Reading a nanobody interface one substitution at a time

A tyrosine projecting from a helix was the only aromatic residue at this site, which otherwise consisted largely of strands and loops rich in small and aliphatic residues. The target was a DUF4265 domain-containing protein from Corynebacterium nuruki, and the binder was a nanobody. Every structure here, and every gain, loss or tie, was computed rather than measured.

Target sequence: MQNSGHDSTATTVTVPVDGIPGVGSETLAASCLGGARFVVRSVPCAATDVALGDIVECVTVDGRPHLDRVLVRGGGSTLRIAVEDDDPLVYRRIVEGLTAAGCAVEAVGARMLAVGVPADAPREGLDLLVDQWREGGSVLVAPGYTHPGTTGK

Starting nanobody: QVQLQESGGGLEQPGGSLRLSCATSGVIVSDANVGWYRQAPGKQRELVATFLRPGSALYADFVEGRFTISRDNAKNTVYLQMNGLRPEDTAVYYCHAKRGSVYDPESRHYWGQGTQVTVSS

Backbone model:
């Protein structure tokens, strides 16, 4: 019986992480566009300079793509949400609320959500919802990449 | 009952390669943060690499692209491919798991017994 000699590594890109002691990089799911260009297909939970949907250019390090620069912003932002409430109904309502607002929600370990906020998210309503959870003590919120600039609003 | 069993350590030359394995039971590797820490003599235990979720991992800054974490869900096993080994990589390497239940606030950290990696000059 013959094993393939090739590990099936998923398409991923490695991006740098700044500001977390001891952590240097994070891998993200990605789709290859050809050449050294990739679309980010998962929500960064540690990196703060790249978001789901961004197009990146990479260099090869030890046979794997590593972020060199972001070529095109997809318009998405990232929130990192630690769920502090032990009630499983609260956790479910948070995930459902974020999903209903159009966010990509990815569970990270036991208590963390990496949240991709699309460019067209209803931001006023989403921000109010997140603020309610934060003020109620259900979550702690840290931004990841924050896409600049809704117009003057 | 969670059990973690490391294997694959040994003696290697600088620039060489090793592949560590962590066979797990009592936890599903796709549902938990499973990864690798190391402890060199006289130093504190430090992160090497860990899965956060399918398709996503964190790496320590000292890894510098030389190590790759991977998993085989069918075998419930996590691997660490270590390339470009350096003498400073000499340490006991521990498999680590944290259960993914958000509803259990007590720290449920599980550690293997460790496997020695030695890189000579």
């Amino acid at each position: 019986m013959q094993n393939s000699g090739h590990d099936s590594t998923a398409t991923t890109v490695t991006v740098p992480v700044d500001g977390i002691p001891g952590v240097g990089s994070e891998t993200l799911a990605a789709s290859c566009l050809g050449g050294a260009r990739f679309v980010v297909r998962s929500v960064p939970c540690a990196a703060t300079d790249v978001a789901l949907g961004d197009i990146v250019e990479c260099v090869t390090v030890d046979g794997r793509p590593h972020l060199d620069r972001v070529l095109v912003r997809g318009g998405g932002s990232t929130l990192r949400i630690a769920v502090e409430d032990d009630d499983p109904l609260v956790y479910r309502r948070i995930v459902e609320g974020l999903t209903a607002a159009g966010c990509a929600v990815e569970a990270v370990g036991a208590r963390m959500l990496a949240v991709g906020v699309p460019a067209d998210a209803p931001r006023e309503g989403l921000d109010l919802l997140v603020d309610q959870w934060r003020e109620g003590g259900s979550v702690l919120v840290a931004p990841g990449y924050t896409h600049p600039g809704t117009t003057g609003k | 009952q969670v059990q973690l069993q490391e294997s694959g350590g040994g003696l290697e030359q600088p620039g060489g390669s090793l592949r560590l394995s962590c066979a797990t039971s009592g936890v599903i590797v796709s549902d938990a943060n499973v990864g690798w820490y190391r402890q060199a003599p006289g130093k504190q235990r430090e992160l090497v690499a860990t899965f956060l979720r399918p398709g996503s991992a964190l790496y320590a800054d000292f890894v510098e692209g030389r190590f790759t974490i991977s998993r085989d869900n069918a075998k419930n096993t996590v691997y660490l491919q270590m390339n470009g080994l350096r003498p400073e990589d000499t340490a006991v390497y521990y498999c680590h798991a944290k259960r993914g239940s958000v509803y259990d606030p007590e720290s449920r950290h599980y550690w293997g017994q460790g496997t020695q990696v030695t890189v000579s000059s």

Numbering ran sequentially along each chain, with no antibody scheme. At the start, the binder's CDR2 paired backbone to backbone with the target strand from Gly24 to Thr27, while CDR3 reached target Tyr91. Each candidate was compared with the parent, the best design up to that point.

The first candidate changed Leu52 to Lys in CDR2, and Lys98 to Asn and Gly100 to Val in CDR3. Leu52 had rested on target Cys45 and Val108, while the other two only grazed the target near Ala110. The set seemed to help predicted binding and became the parent. In a shifted pose, Lys52 kept both contacts and hydrogen-bonded to the target's Val108 backbone, Asn98 stayed peripheral, and Val100 lay against target Ala107 and Gly109. Lysine can pack with its stem while bonding through its tip, and valine adds nonpolar surface, but neither could be credited separately.

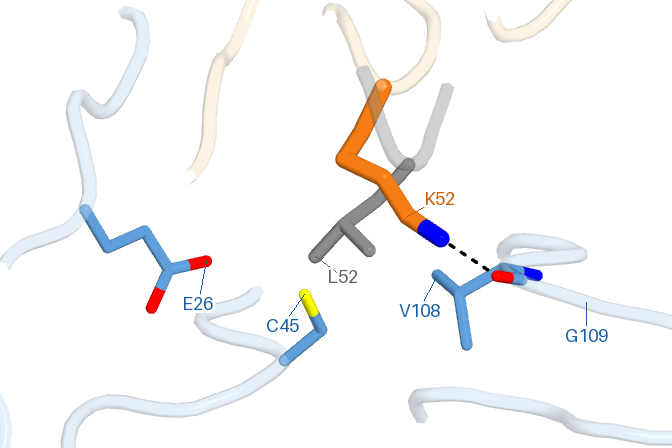
Leu52 to Lys near target Glu26, Cys45, Val108 and Gly109, with the old side chain gray, the new one orange and target residues blue. The close-ups each come from a single predicted structure, whose polar contacts are dashed; only those that persist from model to model count as bonds in the text.

The next candidate changed Asn33 to Ser in CDR1, where the asparagine had brushed target Val108. This was expected to lower affinity sharply. Ser33 made no lasting contact, so the shorter side chain may have fitted this spot less well, although so faint a contact hardly explained so large a loss.

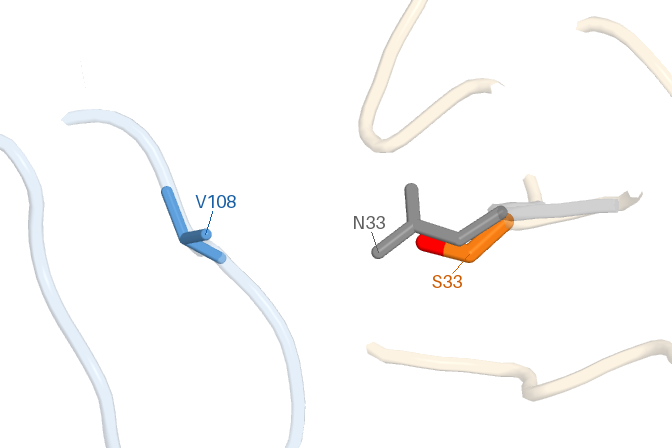
Asn33 to Ser beside target Val108.

Arg53 to Val in CDR2 came with Ser101 to Gly in CDR3. Arg53 had lightly touched target Glu106, and the Ser101 backbone had hydrogen-bonded to target Tyr91. The modelled binder fell far short of the parent. Both new residues made only glancing contacts, the Tyr91 bond disappeared, and binder Lys52 traded its backbone bond for a salt bridge with target Glu26. Glycine may have loosened the loop, while valine removed a positive charge beside an acid.

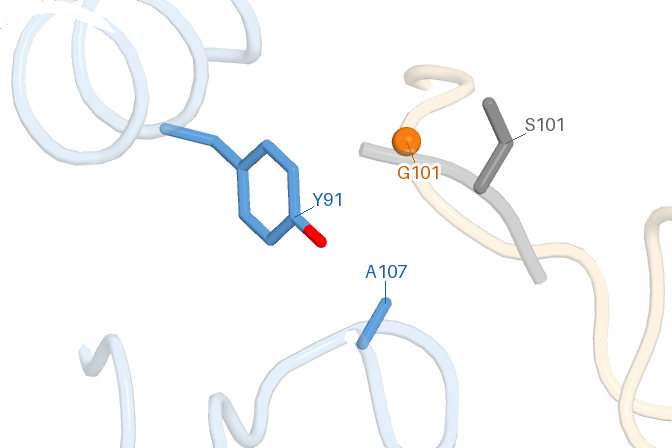
Ser101 to Gly near target Tyr91 and Ala107.

His109 to Glu altered a CDR3 residue with no stable hold on the target. It appeared to help predicted binding and was carried forward. Glu109 also stayed clear of the target, so the contacts did not explain the gain.

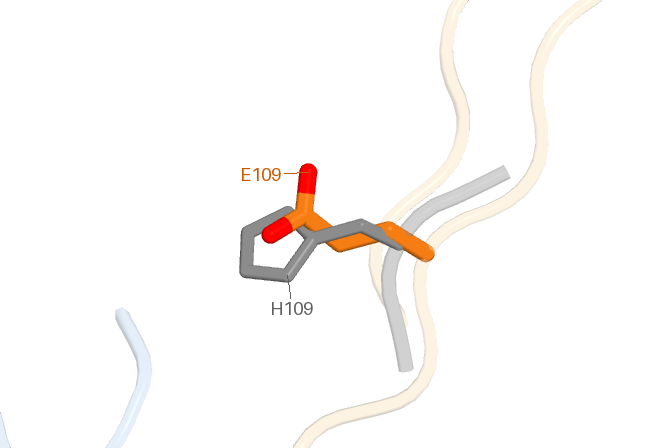
His109 to Glu, with no target residue close enough to draw.

Arg99 to Leu altered another CDR3 residue lying off the interface. Affinity was expected to remain about the same, and the parent was kept. Leu99 found no partner either, which suggested that the charge here mattered little.

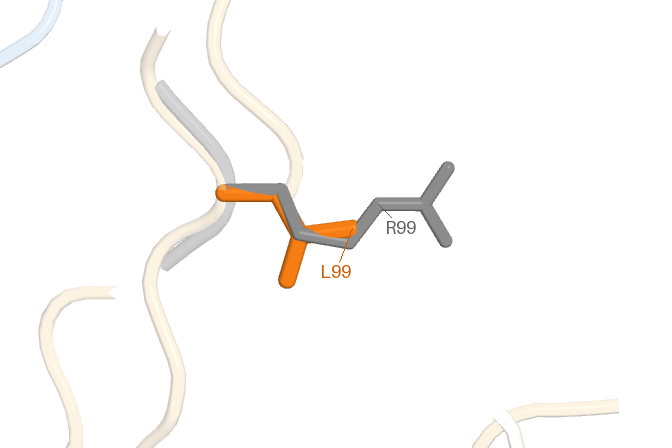
Arg99 to Leu, with no target residue within drawing range.

Another candidate combined Ala57 to Leu and Tyr59 to Leu in CDR2 with Val100 to Asn. Ala57 had paired with target Thr27, Tyr59 had bonded to the target's Gly24 and Ser25 backbone while covering Thr27, and Val100 had met target Ala107 and Gly109. The binder underperformed the parent in the prediction. Strand pairing survived, and Leu57 replaced Tyr59 against Thr27. Asn100 hydrogen-bonded to target Tyr91 and Gly109, but binder residues 102, 105 and 107 lost packing. The new polar bonds perhaps failed to repay the lost nonpolar contact.

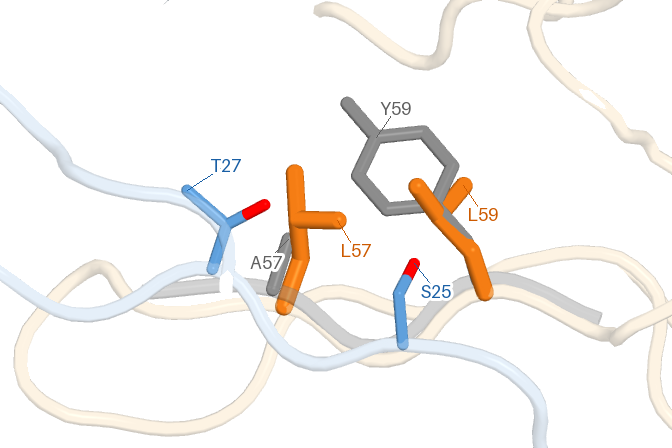
Tyr59 to Leu and Ala57 to Leu along target Ser25 and Thr27.

Asn33 to Ser was then paired with Ser101 to Arg. Asn33 had skimmed target Val108 and Gly109, and Ser101 had held target Tyr91. The pair seemed to hurt predicted binding badly. The pose moved, with Ser33 settling on target Ala107 and Val108 and bonding to the Gly109 backbone, while Arg101 bonded to target Thr99 instead of Tyr91. Binder Tyr59, Val100 and Val102 all lost packing, a likely price of the rearrangement.

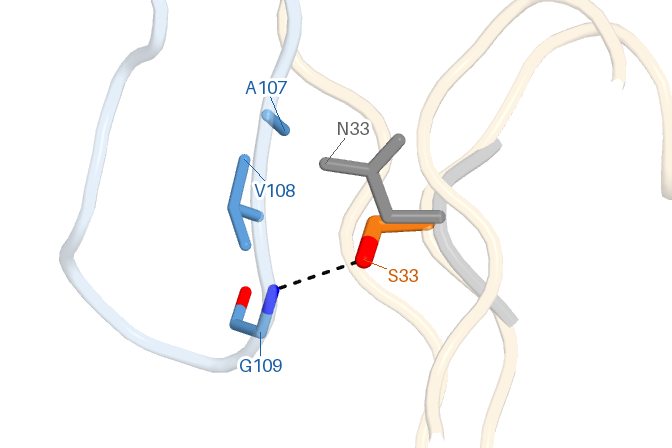
Asn33 to Ser near target Ala107, Val108 and Gly109, with the old binder laid onto the new pose.

Ala57 to Val and Leu58 to Met came together in CDR2. Ala57 had bonded to target Thr27, and Leu58 had sat against target Glu26 and Cys45. Affinity was expected to drop steeply. Val57 kept the bonds and added contact with Thr27, but Met58 lay against target Val23 instead, and binder Pro105 left target Pro88. Flexible methionine may have filled the space less well than branched leucine, though the valine could also have contributed.

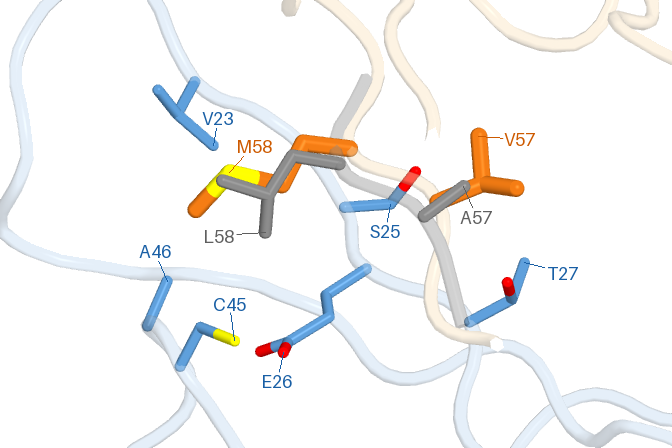
Leu58 to Met and Ala57 to Val near target Val23, Glu26, Thr27 and Cys45.

Asn33 to Ser was tried alone on the parent carrying Glu109, where Asn33 just reached target Val108 and Gly109. The modelled binder did worse than the parent. Ser33 touched target Ala107 and bonded to the Gly109 backbone, but the pose shifted, and binder Leu58, Val100 and Ser101 lost their holds on target Cys45, Gly109 and Tyr91, respectively. Serine had now lost ground both with and without new contacts, suggesting that asparagine better supported the overall fit.

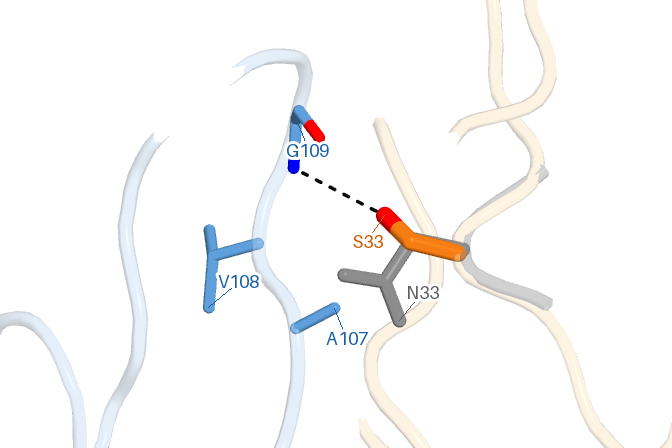
Asn33 to Ser beside target Ala107 to Gly109, with the old binder superimposed on the new pose.

A CDR3 candidate combined Asn98 to Ser, Ser101 to Gly and Tyr103 to Phe. Asn98 had grazed target Ala110, while Ser101 had bonded to target Tyr91 and Tyr103 had brushed it. Predicted binding appeared to suffer greatly. Phe103 packed against target Asp86, Tyr91 and Arg111, but Ser98 lost touch, Gly101 lacked the Tyr91 bond, and binder Val102 left the target strand from Val105 to Ala107. A more flexible loop may have cost more than the aromatic contact gained.

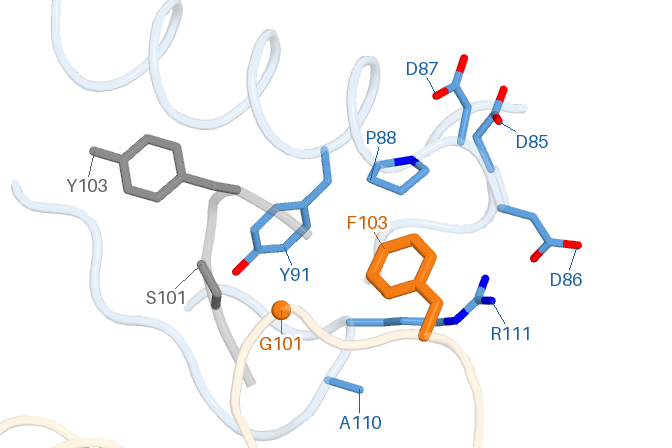
Tyr103 to Phe and Ser101 to Gly near target Asp86, Tyr91 and Arg111, with the old binder laid onto the new pose.

Ser30 to Asp in CDR1 accompanied Arg108 to Pro in CDR3, and neither old residue had engaged the target. The pair was expected to raise affinity and became the parent. The new residues made no persistent contact either. Proline might have stiffened CDR3, but the contacts offered no explanation, and the two effects were not separated.

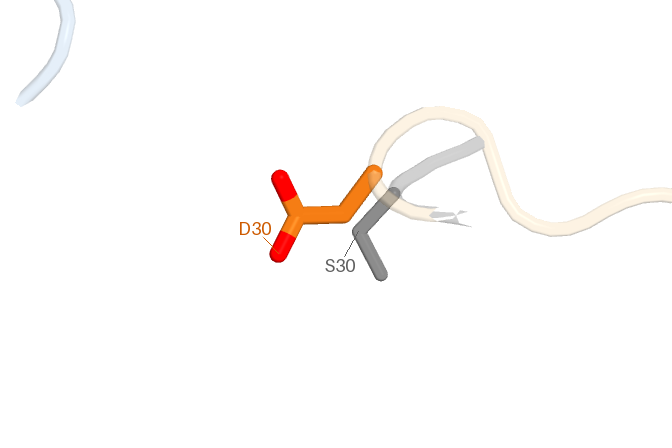
Ser30 to Asp, with no target residue near enough to show.

Leu58 to Tyr was combined with Tyr59 to Val. Leu58 had nestled among target Val23, Glu26 and Cys45, and Tyr59 had paired with the target strand and covered Thr27. The binder performed far below the parent in the prediction. It could not be placed reliably, so new contacts could not be read. Tyrosine may have been too bulky at 58, or valine too short at 59.

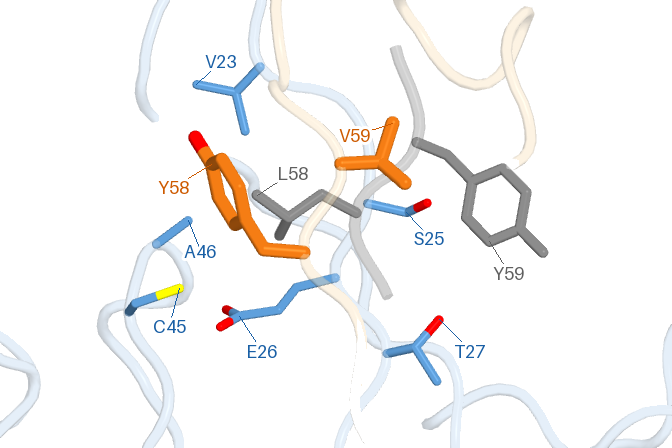
Leu58 to Tyr and Tyr59 to Val near target Val23, Glu26, Thr27 and Cys45.

Ala57 to Ser came with Val102 to Ile. Ala57 had bonded to target Thr27 through its backbone, and Val102 had lain across target Val105, Glu106 and Ala107. The pair seemed neutral for predicted binding and was not kept. The old contacts remained, Ser57 added a hydrogen bond to Thr27, and Ile102 reached target Val95. These conservative changes apparently fitted, yet extra contacts brought no net benefit.

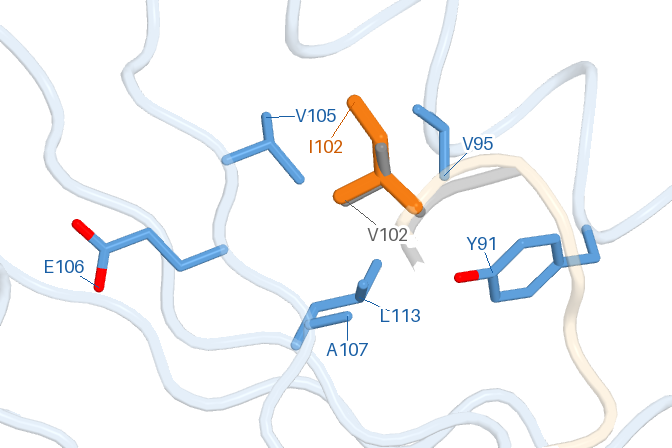
Val102 to Ile among target Tyr91, Val95, Val105 and Ala107.

Asn33 to Ser, Arg99 to Leu and Ser101 to Arg were tried together. In this parent, Asn33 had hydrogen-bonded to the target's Val108 backbone, Arg99 had been free, and Ser101 had held target Tyr91. Affinity was expected to fall markedly. In a shifted pose, Ser33 bonded to target Gly109, Leu99 brushed Tyr91, Arg101 had no partner, and binder Val100 and Val102 lost packing. Since Leu99 alone had been neutral, the other two substitutions were likelier causes.

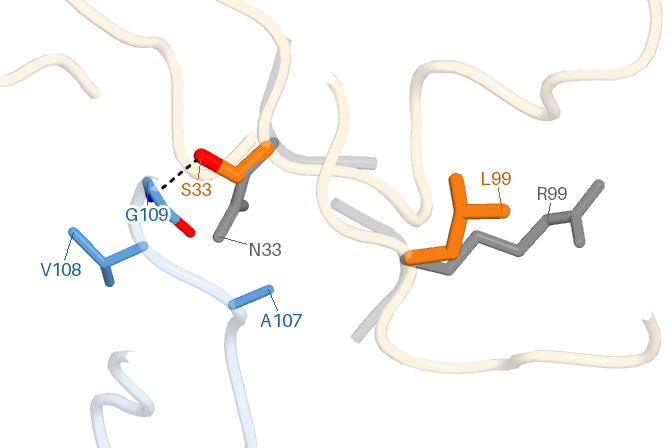
Asn33 to Ser and Arg99 to Leu, with target Ala107 to Gly109 drawn and the old binder laid onto the new pose.

Arg53 to Lys and Leu58 to Gly were joined by Asp104 to Glu in CDR3. Arg53 had formed a salt bridge with target Glu106, Leu58 had contacted target Val23, Glu26 and Cys45, and Asp104 had skimmed target Tyr91. The modelled binder trailed the parent by a wide margin, and no trustworthy arrangement emerged. Two substitutions preserved charge, so stripping away the leucine side chain was the most plausible cause, though it was not isolated.

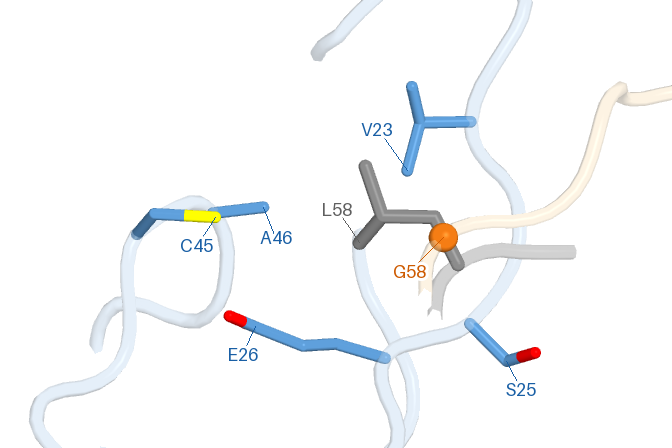
Leu58 to Gly near target Val23, Glu26 and Cys45.

Gly55 to Val and Ser56 to Gly altered neighbors in CDR2. Gly55 had paired with the backbone of target Ala29, and Ser56 had bonded to that of target Thr27. The pair seemed very harmful to predicted binding. Val55 touched Ala29, but both bonds vanished, as did the binder's Asn33 bond and Arg53 salt bridge. Glycine permits backbone angles that valine resists, so the loop may have lost the shape needed for pairing.

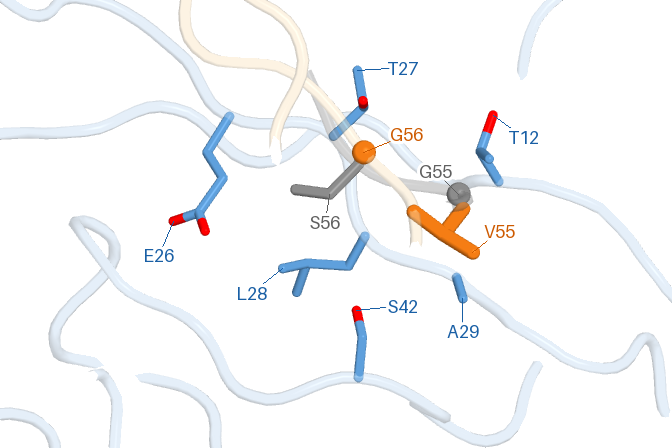
Gly55 to Val and Ser56 to Gly near target Thr27, Leu28 and Ala29.

Ser101 to Arg, Val102 to Ile and Ser107 to Glu were combined in CDR3. The old residues had engaged, respectively, target Tyr91, the strand from Val105 to Ala107, and Ala110. Affinity was expected to decrease. None of the new residues held the target, and binder Pro105 lost its packing, although binder Tyr103 moved onto Tyr91. Ile102 had been tolerated earlier, so the long charged replacements for serine more probably displaced the loop.

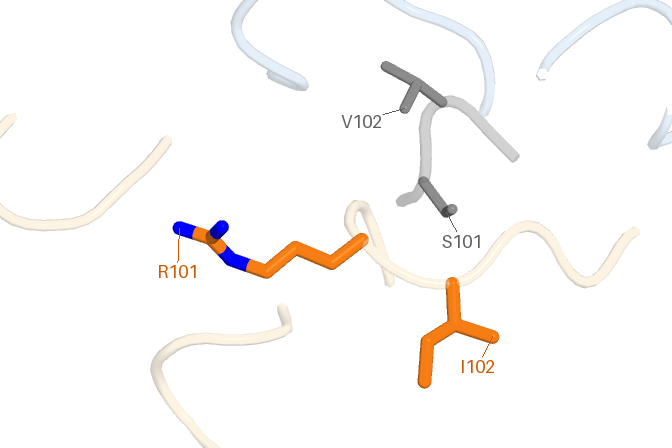
Val102 to Ile and Ser101 to Arg, with the old binder laid onto the new pose and no target residue close enough to draw.

The best design overall carried Ser30 to Asp, Leu52 to Lys, Lys98 to Asn, Gly100 to Val, Arg108 to Pro and His109 to Glu. It was predicted to bind far better than the starting nanobody, with a confidently modelled interface.

Final nanobody: QVQLQESGGGLEQPGGSLRLSCATSGVIVDDANVGWYRQAPGKQRELVATFKRPGSALYADFVEGRFTISRDNAKNTVYLQMNGLRPEDTAVYYCHANRVSVYDPESPEYWGQGTQVTVSS

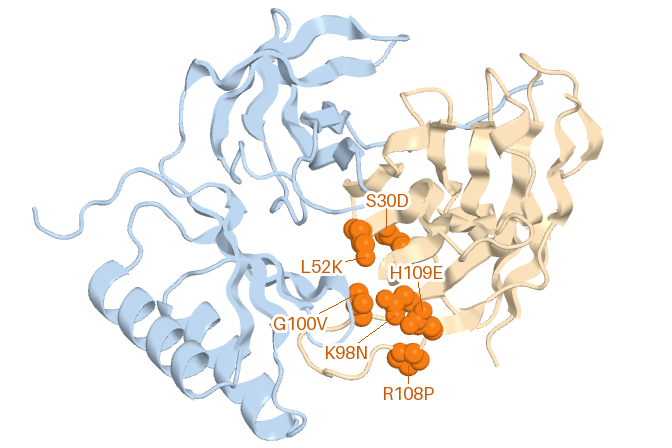
The whole final complex, with the target pale blue, the binder pale orange and the side chains that differ from the start as orange spheres.

The predictions favored a binder whose CDR2 paired with the target backbone from Gly24 to Ala29, using Gly55, Ser56, a small residue at 57 and Tyr59, with Leu58 seated among target Val23, Glu26 and Cys45. Binder Asn33 and Lys52 offered hydrogen bonds to the target's Val108 backbone, and Arg53 countered target Glu106. In CDR3, they favored branched nonpolar residues at 100 and 102 against target residues 105 to 109, serine at 101 beside target Tyr91, and Pro105 against target Pro88, Tyr91 and Arg111. Away from the interface, they favored Glu109 and the pairing of Asp30 with Pro108, for unclear reasons.

The clearest substitution to avoid was serine at binder position 33. Glycine or arginine at 101, larger nonpolar residues at 55 or 57, and replacements for Leu58 or Tyr59 also fared poorly in the predictions, though always alongside other substitutions. New contacts that came at the expense of the existing fit were generally not favored.